Side-chain replacements in a minibinder against D-ribose pyranase

Target, bacterial D-ribose pyranase: MLKNIHPLIGPELLSALARMGHGDTLAVVDNNYPAYAAGVPVVRLDGVDVVTAVDAILTLLPIDDFEPEPVARMGVVGDPDAVPPVAREVGDVVERVEGRQVRVRVVERFDFYAEARRASVVVATGETRAYGCFLLTKGVIRL

Starting minibinder: QRRERVKRLSREELEKLSKEELIELYEAVKEEEIELVASGEATDEDFAYYSMVGYFYYMNVLY

Here is the predicted structure of the unmutated complex.
Amino acid sequence: MLKNIHPLIGPELLSALARMGHGDTLAVVDNNYPAYAAGVPVVRLDGVDVVTAVDAILTLLPIDDFEPEPVARMGVVGDPDAVPPVAREVGDVVERVEGRQVRVRVVERFDFYAEARRASVVVATGETRAYGCFLLTKGVIRL
Amino acid sequence: QRRERVKRLSREELEKLSKEELIELYEAVKEEEIELVASGEATDEDFAYYSMVGYFYYMNVLY
Repeated sequence: MLKNIHPLIGPELLSALARMGHGDTLAVVDNNYPAYAAGVPVVRLDGVDVVTAVDAILTLLPIDDFEPEPVARMGVVGDPDAVPPVAREVGDVVERVEGRQVRVRVVERFDFYAEARRASVVVATGETRAYGCFLLTKGVIRL
Repeated sequence: QRRERVKRLSREELEKLSKEELIELYEAVKEEEIELVASGEATDEDFAYYSMVGYFYYMNVLY
């Protein structure tokens, strides 16, 4: 355990976060997502829901403010305008931690799979709710 | 009348499908997903199935 590091951020996740540069992305996904198929490093947070995982990650990861839509979510099949409860909750956490409005881009399921192949890391959570998959774009540290 | 769910196949059964059979299955599963998510009737188990079939379709038809 380290001082000032959220307990959910183990050594593998800490290393992955530290390696990310400005504009790199992190995927955080539900328990039905094929995390290992993306071909990038996978960190597991078993038994942790995606909202709790995002809240922990955001204690260290700044969200980009150069990109107009620095957060992406998986769209509901057939209804991209629908906002599932898990997506609303993640959006609320991001805005609370960032202290500003943060726009969320809707990404169709198969396009999400494609974009996740370019992520620096996939964080696989125990989230059971539908469409609990997000991409977070790392910003810069500001004082 | 009660809505009938698309037949649930195991992972092993999905692996044995021809490409044409997988396309047909995915189209039926997608229609079910759209309907049951919109009505709020899709269970966690239903969504697990939709995700698994969608992934097989992605990897064997689209990718």

All structures and outcomes described here were computed, and none was confirmed by experiment.

1. The starting minibinder served as the template, the best design so far, against which a candidate was judged. Y26→F, in binder helix 2, was predicted to weaken binding. Both rings lay against target F110, so the contacts did not explain why removing the hydroxyl mattered.

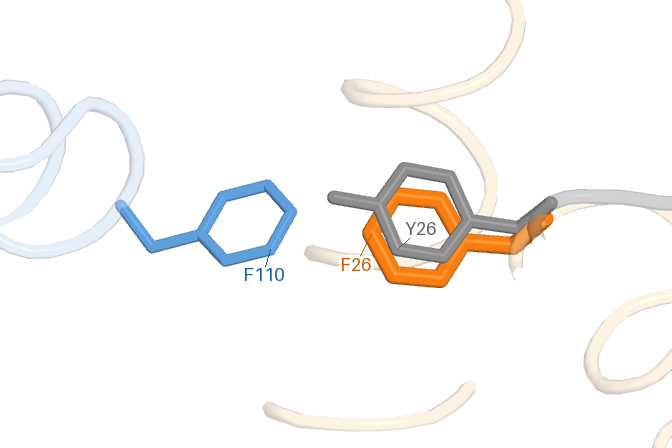
Binder Y26→F beside target F110, with the old side chain in gray, the new one in orange and the target in blue. The close-ups each come from a single predicted structure, whose polar contacts are dashed; the text follows the consensus of the predictions, so the two can differ.

2. With Y26→P at the same position, predicted affinity decreased sharply. Proline kept no lasting contact with the target, whereas tyrosine had rested on F110. Proline also lacks the backbone NH that helices use for hydrogen bonding, so it may have disturbed helix 2 as well.

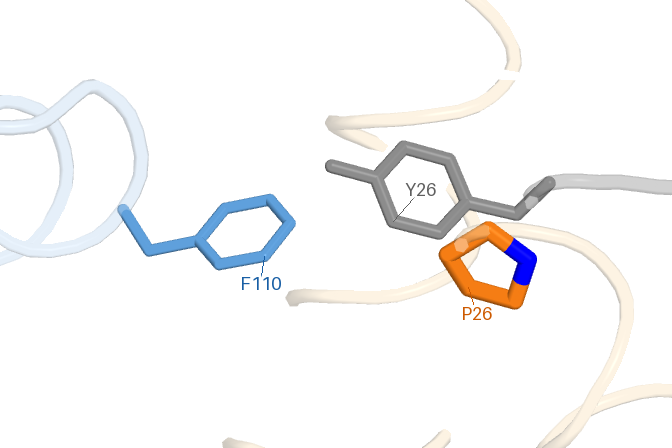
Binder Y26→P next to target F110.

3. Y58→R, in binder helix 3, was predicted to be severely damaging. The tyrosine had nestled against target F110 and Y113, and with arginine the binder could not be placed reliably. A flexible, charged side chain was probably a poor partner for those aromatic rings.

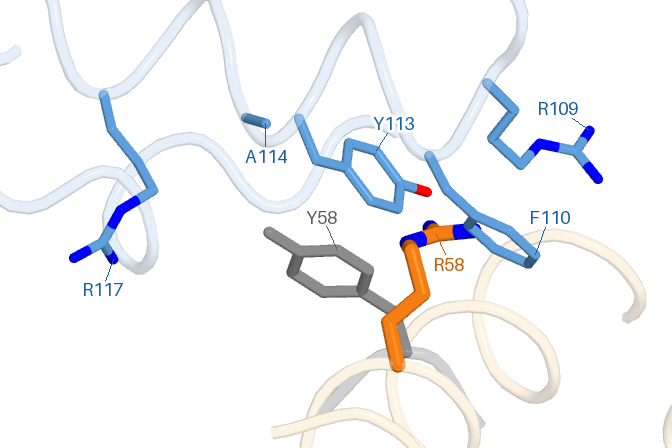
Binder Y58→R laid onto the template's pose, with target R109, F110, Y113, A114 and R117.

4. The helix 2 replacement I34→P was predicted to diminish binding greatly. Isoleucine had covered V77 and G78 in a target loop, but the candidate had no dependable binding arrangement. Proline may have both reduced the nonpolar contact and distorted the helix.

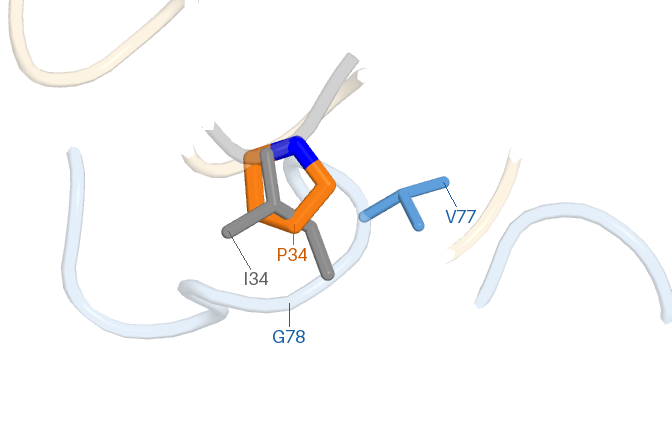
Binder I34→P near target V77 and G78.

5. Y58→A, in helix 3, underperformed the template by a wide margin in silico. No trustworthy complex emerged. Alanine suits helices and adds no charge, so the likely cause was the loss of the ring that had met target F110 and Y113.

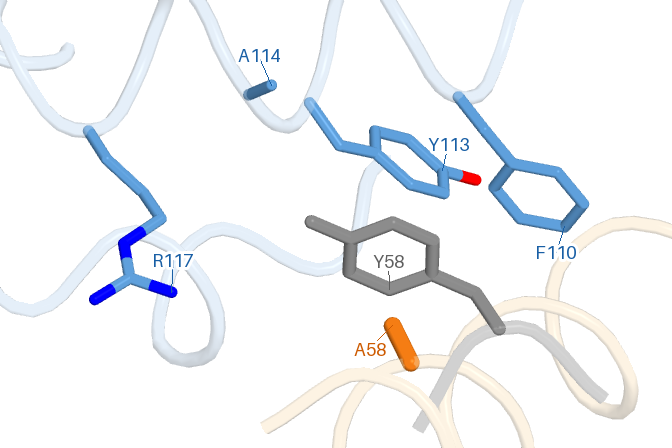
Binder Y58→A with target F110, Y113, A114 and R117.

6. Predicted affinity fell steeply with Y57→R, one position earlier in helix 3. Binder Y57 had joined Y26, Y58 and L62 around target F110, and the candidate's placement was uncertain. Putting a charge into this largely nonpolar cluster was plausibly costly.

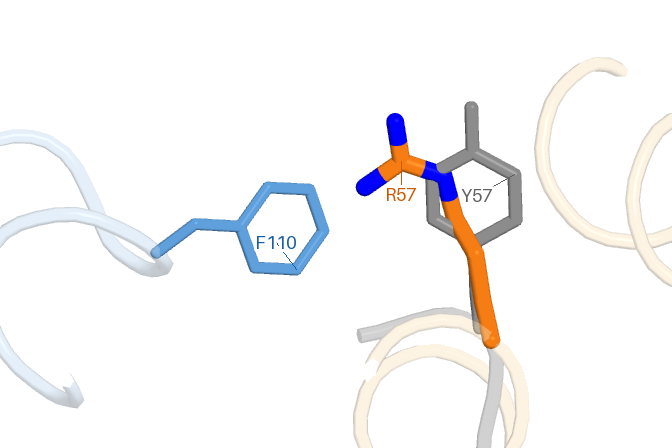
Binder Y57→R overlaid on the template's pose beside target F110.

7. Y26→R, in helix 2, was predicted to weaken binding substantially. No reliable pose remained to show whether arginine could take over the contact with target F110. Since phenylalanine and proline had also fallen short, the position appeared to prefer the whole tyrosine, ring and hydroxyl together.

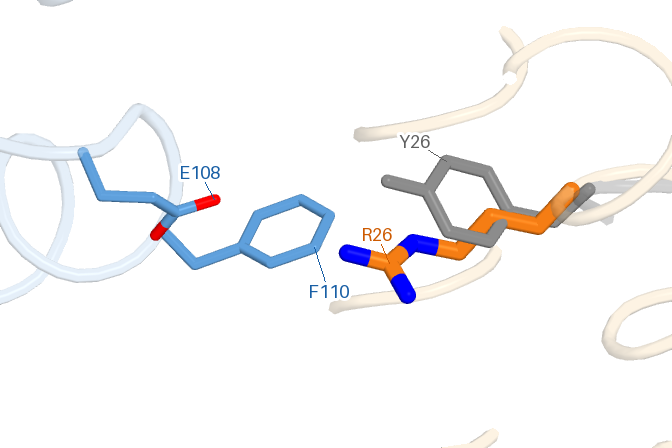
Binder Y26→R laid onto the template's pose, with target E108 and F110.

8. E33→N, in helix 2, was predicted to be highly damaging. The glutamate had touched target V77, formed a salt bridge with R109 and hydrogen-bonded to Y131. Asparagine, shorter and neutral, probably lacked both the reach and the charge for this role, and the complex could not be modelled with confidence.

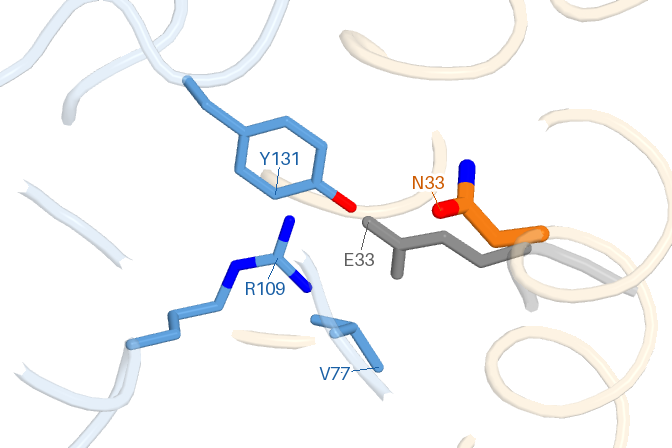
Binder E33→N superimposed on the template's pose, with target V77, R109 and Y131.

9. The candidate carrying I34→Y in helix 2 greatly underperformed in silico. Its position on the target was unresolved. The bulky tyrosine ring may not have fitted where the more compact isoleucine had met target V77 and G78.

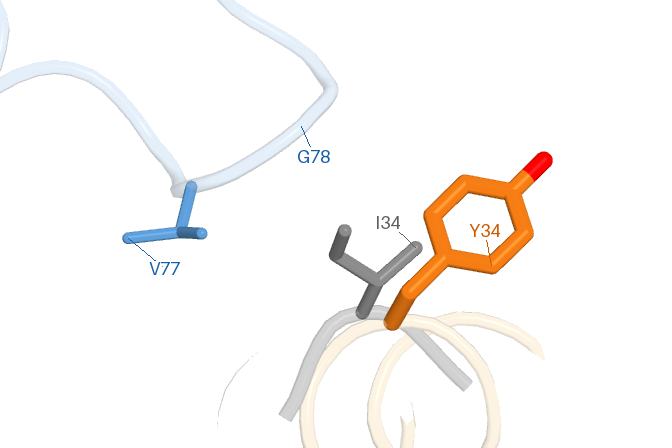
Binder I34→Y overlaid on the template's pose near target V77 and G78.

10. I34→V was predicted to be tolerated, with no clear change, and the template kept isoleucine. Valine still touched target V77 but no longer G78, while binder S51 gained a hydrogen bond to the backbone of target N32. Unlike proline or tyrosine, valine shares isoleucine's branched, aliphatic shape, which seemed to be what this spot required.

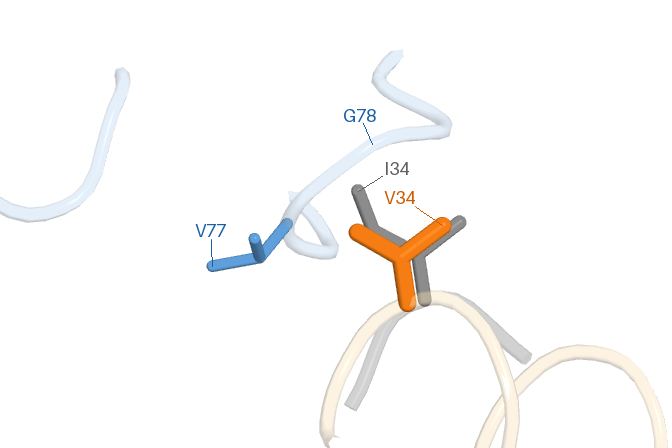
Binder I34→V beside target V77 and G78.

11. Y58→Q, in helix 3, was predicted to diminish binding severely. The binder again found no convincing placement. With arginine, alanine and now glutamine all unable to stand in for tyrosine, target F110 and Y113 appeared to call for a broad aromatic surface.

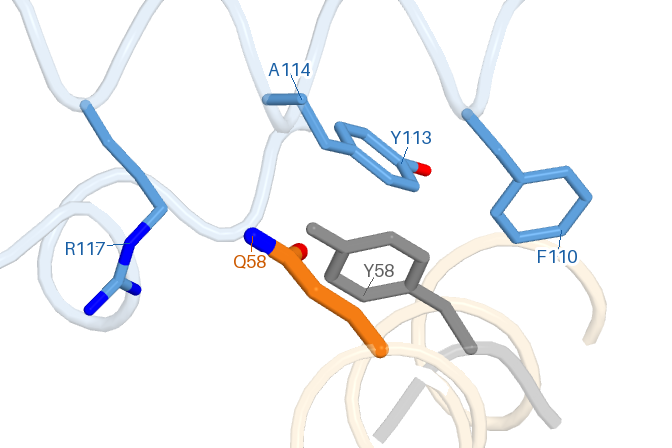
Binder Y58→Q with target F110, Y113, A114 and R117.

12. For E33→D, in helix 2, predicted affinity decreased greatly. The modelled complex was too uncertain to interpret. Aspartate keeps the negative charge but is one methylene shorter, suggesting that charge alone was not enough among target V77, R109 and Y131.

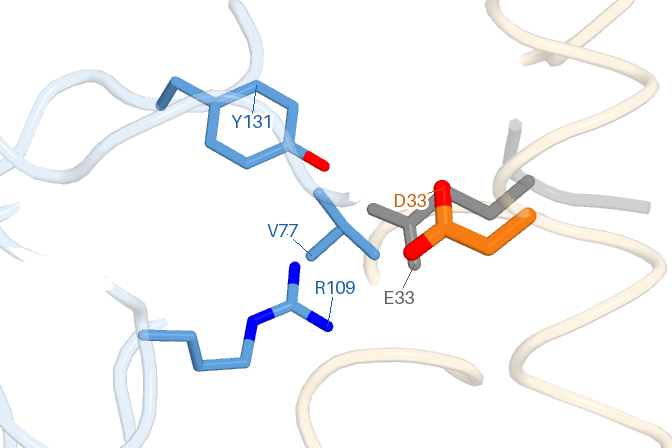
Binder E33→D among target V77, R109 and Y131.

13. E33→Q at the same position was predicted to weaken binding drastically. No dependable pose was found. Glutamine has glutamate's length and can form hydrogen bonds, but cannot make a salt bridge with target R109. Together with the aspartate result, this implied that both charge and length mattered.

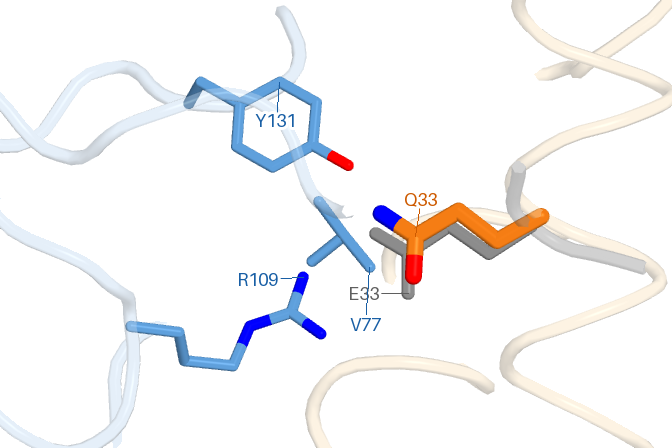
Binder E33→Q laid onto the template's pose, with target V77, R109 and Y131.

14. V37→F, in helix 2, was predicted to strengthen binding, and this candidate became the template. Valine had only grazed target V76 and Y131, whereas phenylalanine settled against A130 and Y131. The larger ring probably filled space that valine had left open. Elsewhere, binder F47 gained contact with target N32, and binder S51 hydrogen-bonded to that residue's backbone. The same bond had accompanied I34→V without a net benefit, making the new packing the likelier explanation.

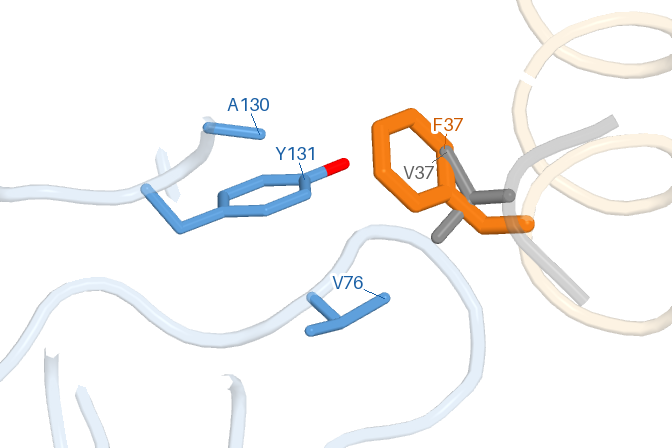
Binder V37→F with target V76, A130 and Y131.

15. On the new template, L62→I in helix 3 left predicted affinity essentially unchanged and was not kept. Both isomers lay against target F110. This contact apparently accepted either branching pattern in a nonpolar side chain of the same size.

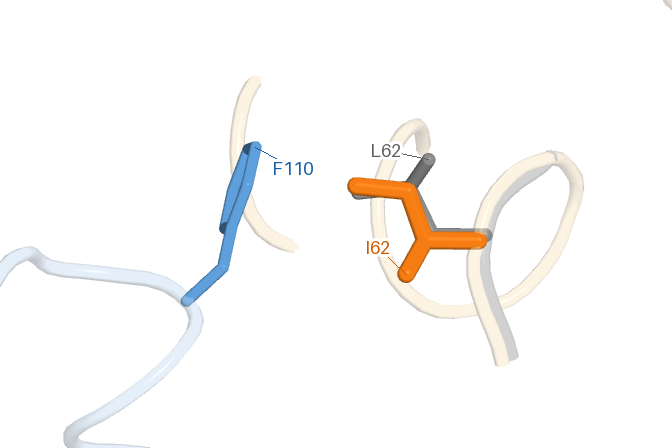
Binder L62→I next to target F110.

16. Y57→W, also in helix 3, was predicted to be tolerated but neutral, so tyrosine stayed. Tryptophan preserved the contact with target F110. Set against the arginine result, this suggested that an aromatic face suited the position, although a larger one added nothing.

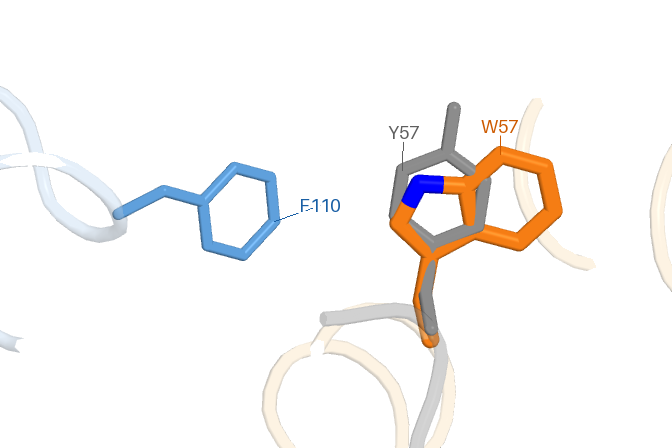
Binder Y57→W beside target F110.

17. E33→D, now made in the template carrying F37, was again predicted to be severely damaging. This time the contacts could be read: aspartate retained the salt bridge to target R109 and the hydrogen bond to Y131, but lost touch with V77. The bond from binder S51 to the target N32 backbone also disappeared. The shorter side chain may have reached its polar partners only at the expense of the surrounding fit.

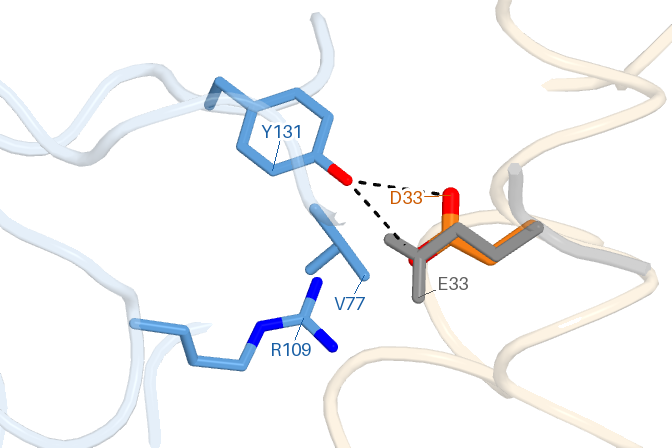
Binder E33→D with target V77, R109 and Y131.

18. Y55→F, in helix 3, was predicted to boost binding and was carried into the template alongside F37. Phenylalanine kept the tyrosine's contacts with target P34 and A37 and also reached target Y113. Removing the polar hydroxyl perhaps let the ring sit more snugly on this mostly hydrophobic patch. The same replacement had been unfavorable at binder position 26, so its effect depended on the surroundings.

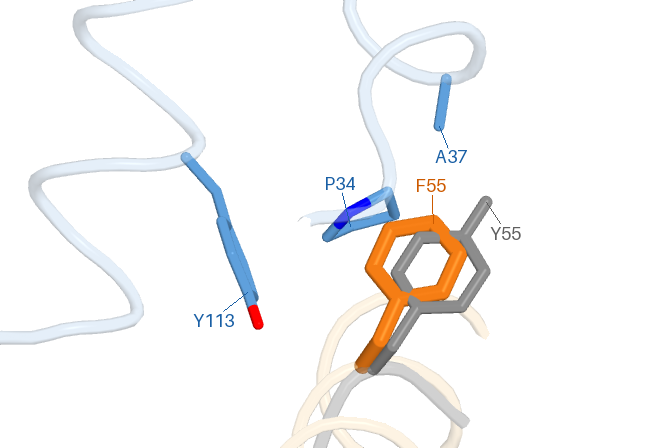
Binder Y55→F among target P34, A37 and Y113.

19. F47→M, in helix 3, performed on a par with the template in silico and was not adopted. Methionine stayed against target A130 and Y131 but gave up N32, while binder F37 picked up target V76. A flexible nonpolar chain seemed able to do most of the ring's work, and the lost and gained contacts may have offset each other.

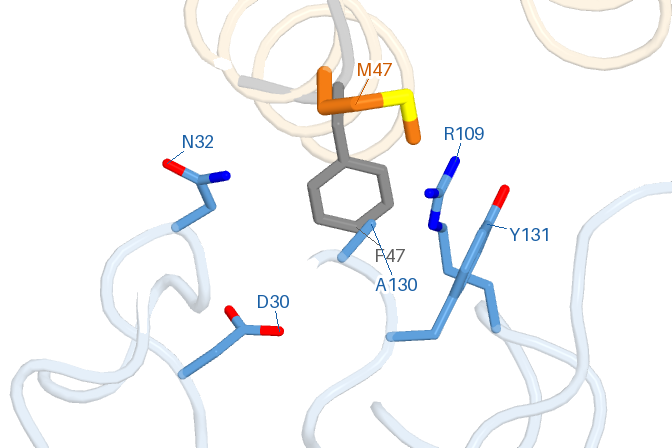
Binder F47→M with target D30, N32, R109, A130 and Y131.

The best design carried V37→F/Y55→F. It far outperformed the starting minibinder in silico, and its interface was predicted with confidence.

Final sequence: QRRERVKRLSREELEKLSKEELIELYEAVKEEEIELFASGEATDEDFAYYSMVGFFYYMNVLY

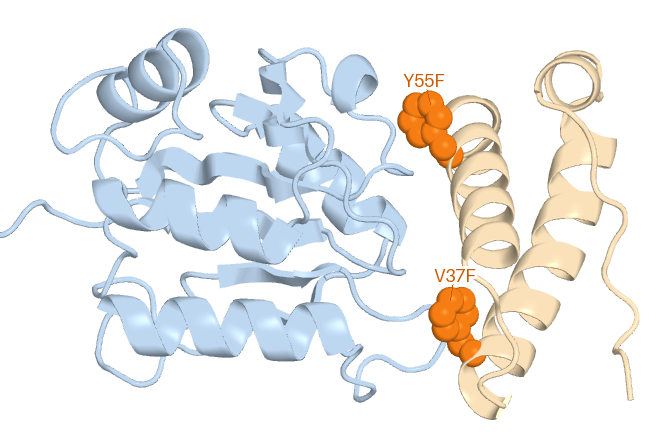
The whole final complex, with the target in pale blue, the binder in pale orange and the V37→F/Y55→F side chains as orange spheres.

The predictions favored a binder that surrounded target F110 with aromatic and aliphatic side chains from positions 26, 57, 58 and 62. Tyrosine was the best residue tried at 26 and at 58, where it also met target Y113. Position 57 accepted tyrosine or tryptophan, and position 62 leucine or isoleucine. On the neighboring target patch of P34, A37 and Y113, phenylalanine was preferred to tyrosine at binder position 55.

Toward the target's loops, the predictions favored glutamate at binder position 33, apparently for having both the charge to pair with target R109 and the length to engage V77 along with Y131. Binder position 34 suited isoleucine or valine, which joined binder K30 against target V77. Target A130 and Y131 were best served by phenylalanine at binder position 37, with phenylalanine or methionine at 47. The changes to avoid, by these predictions, were proline at 26 or 34, tyrosine at 34, arginine around target F110, loss of the hydroxyl at 26 or the ring at 58, and any shortening or neutralizing of binder E33.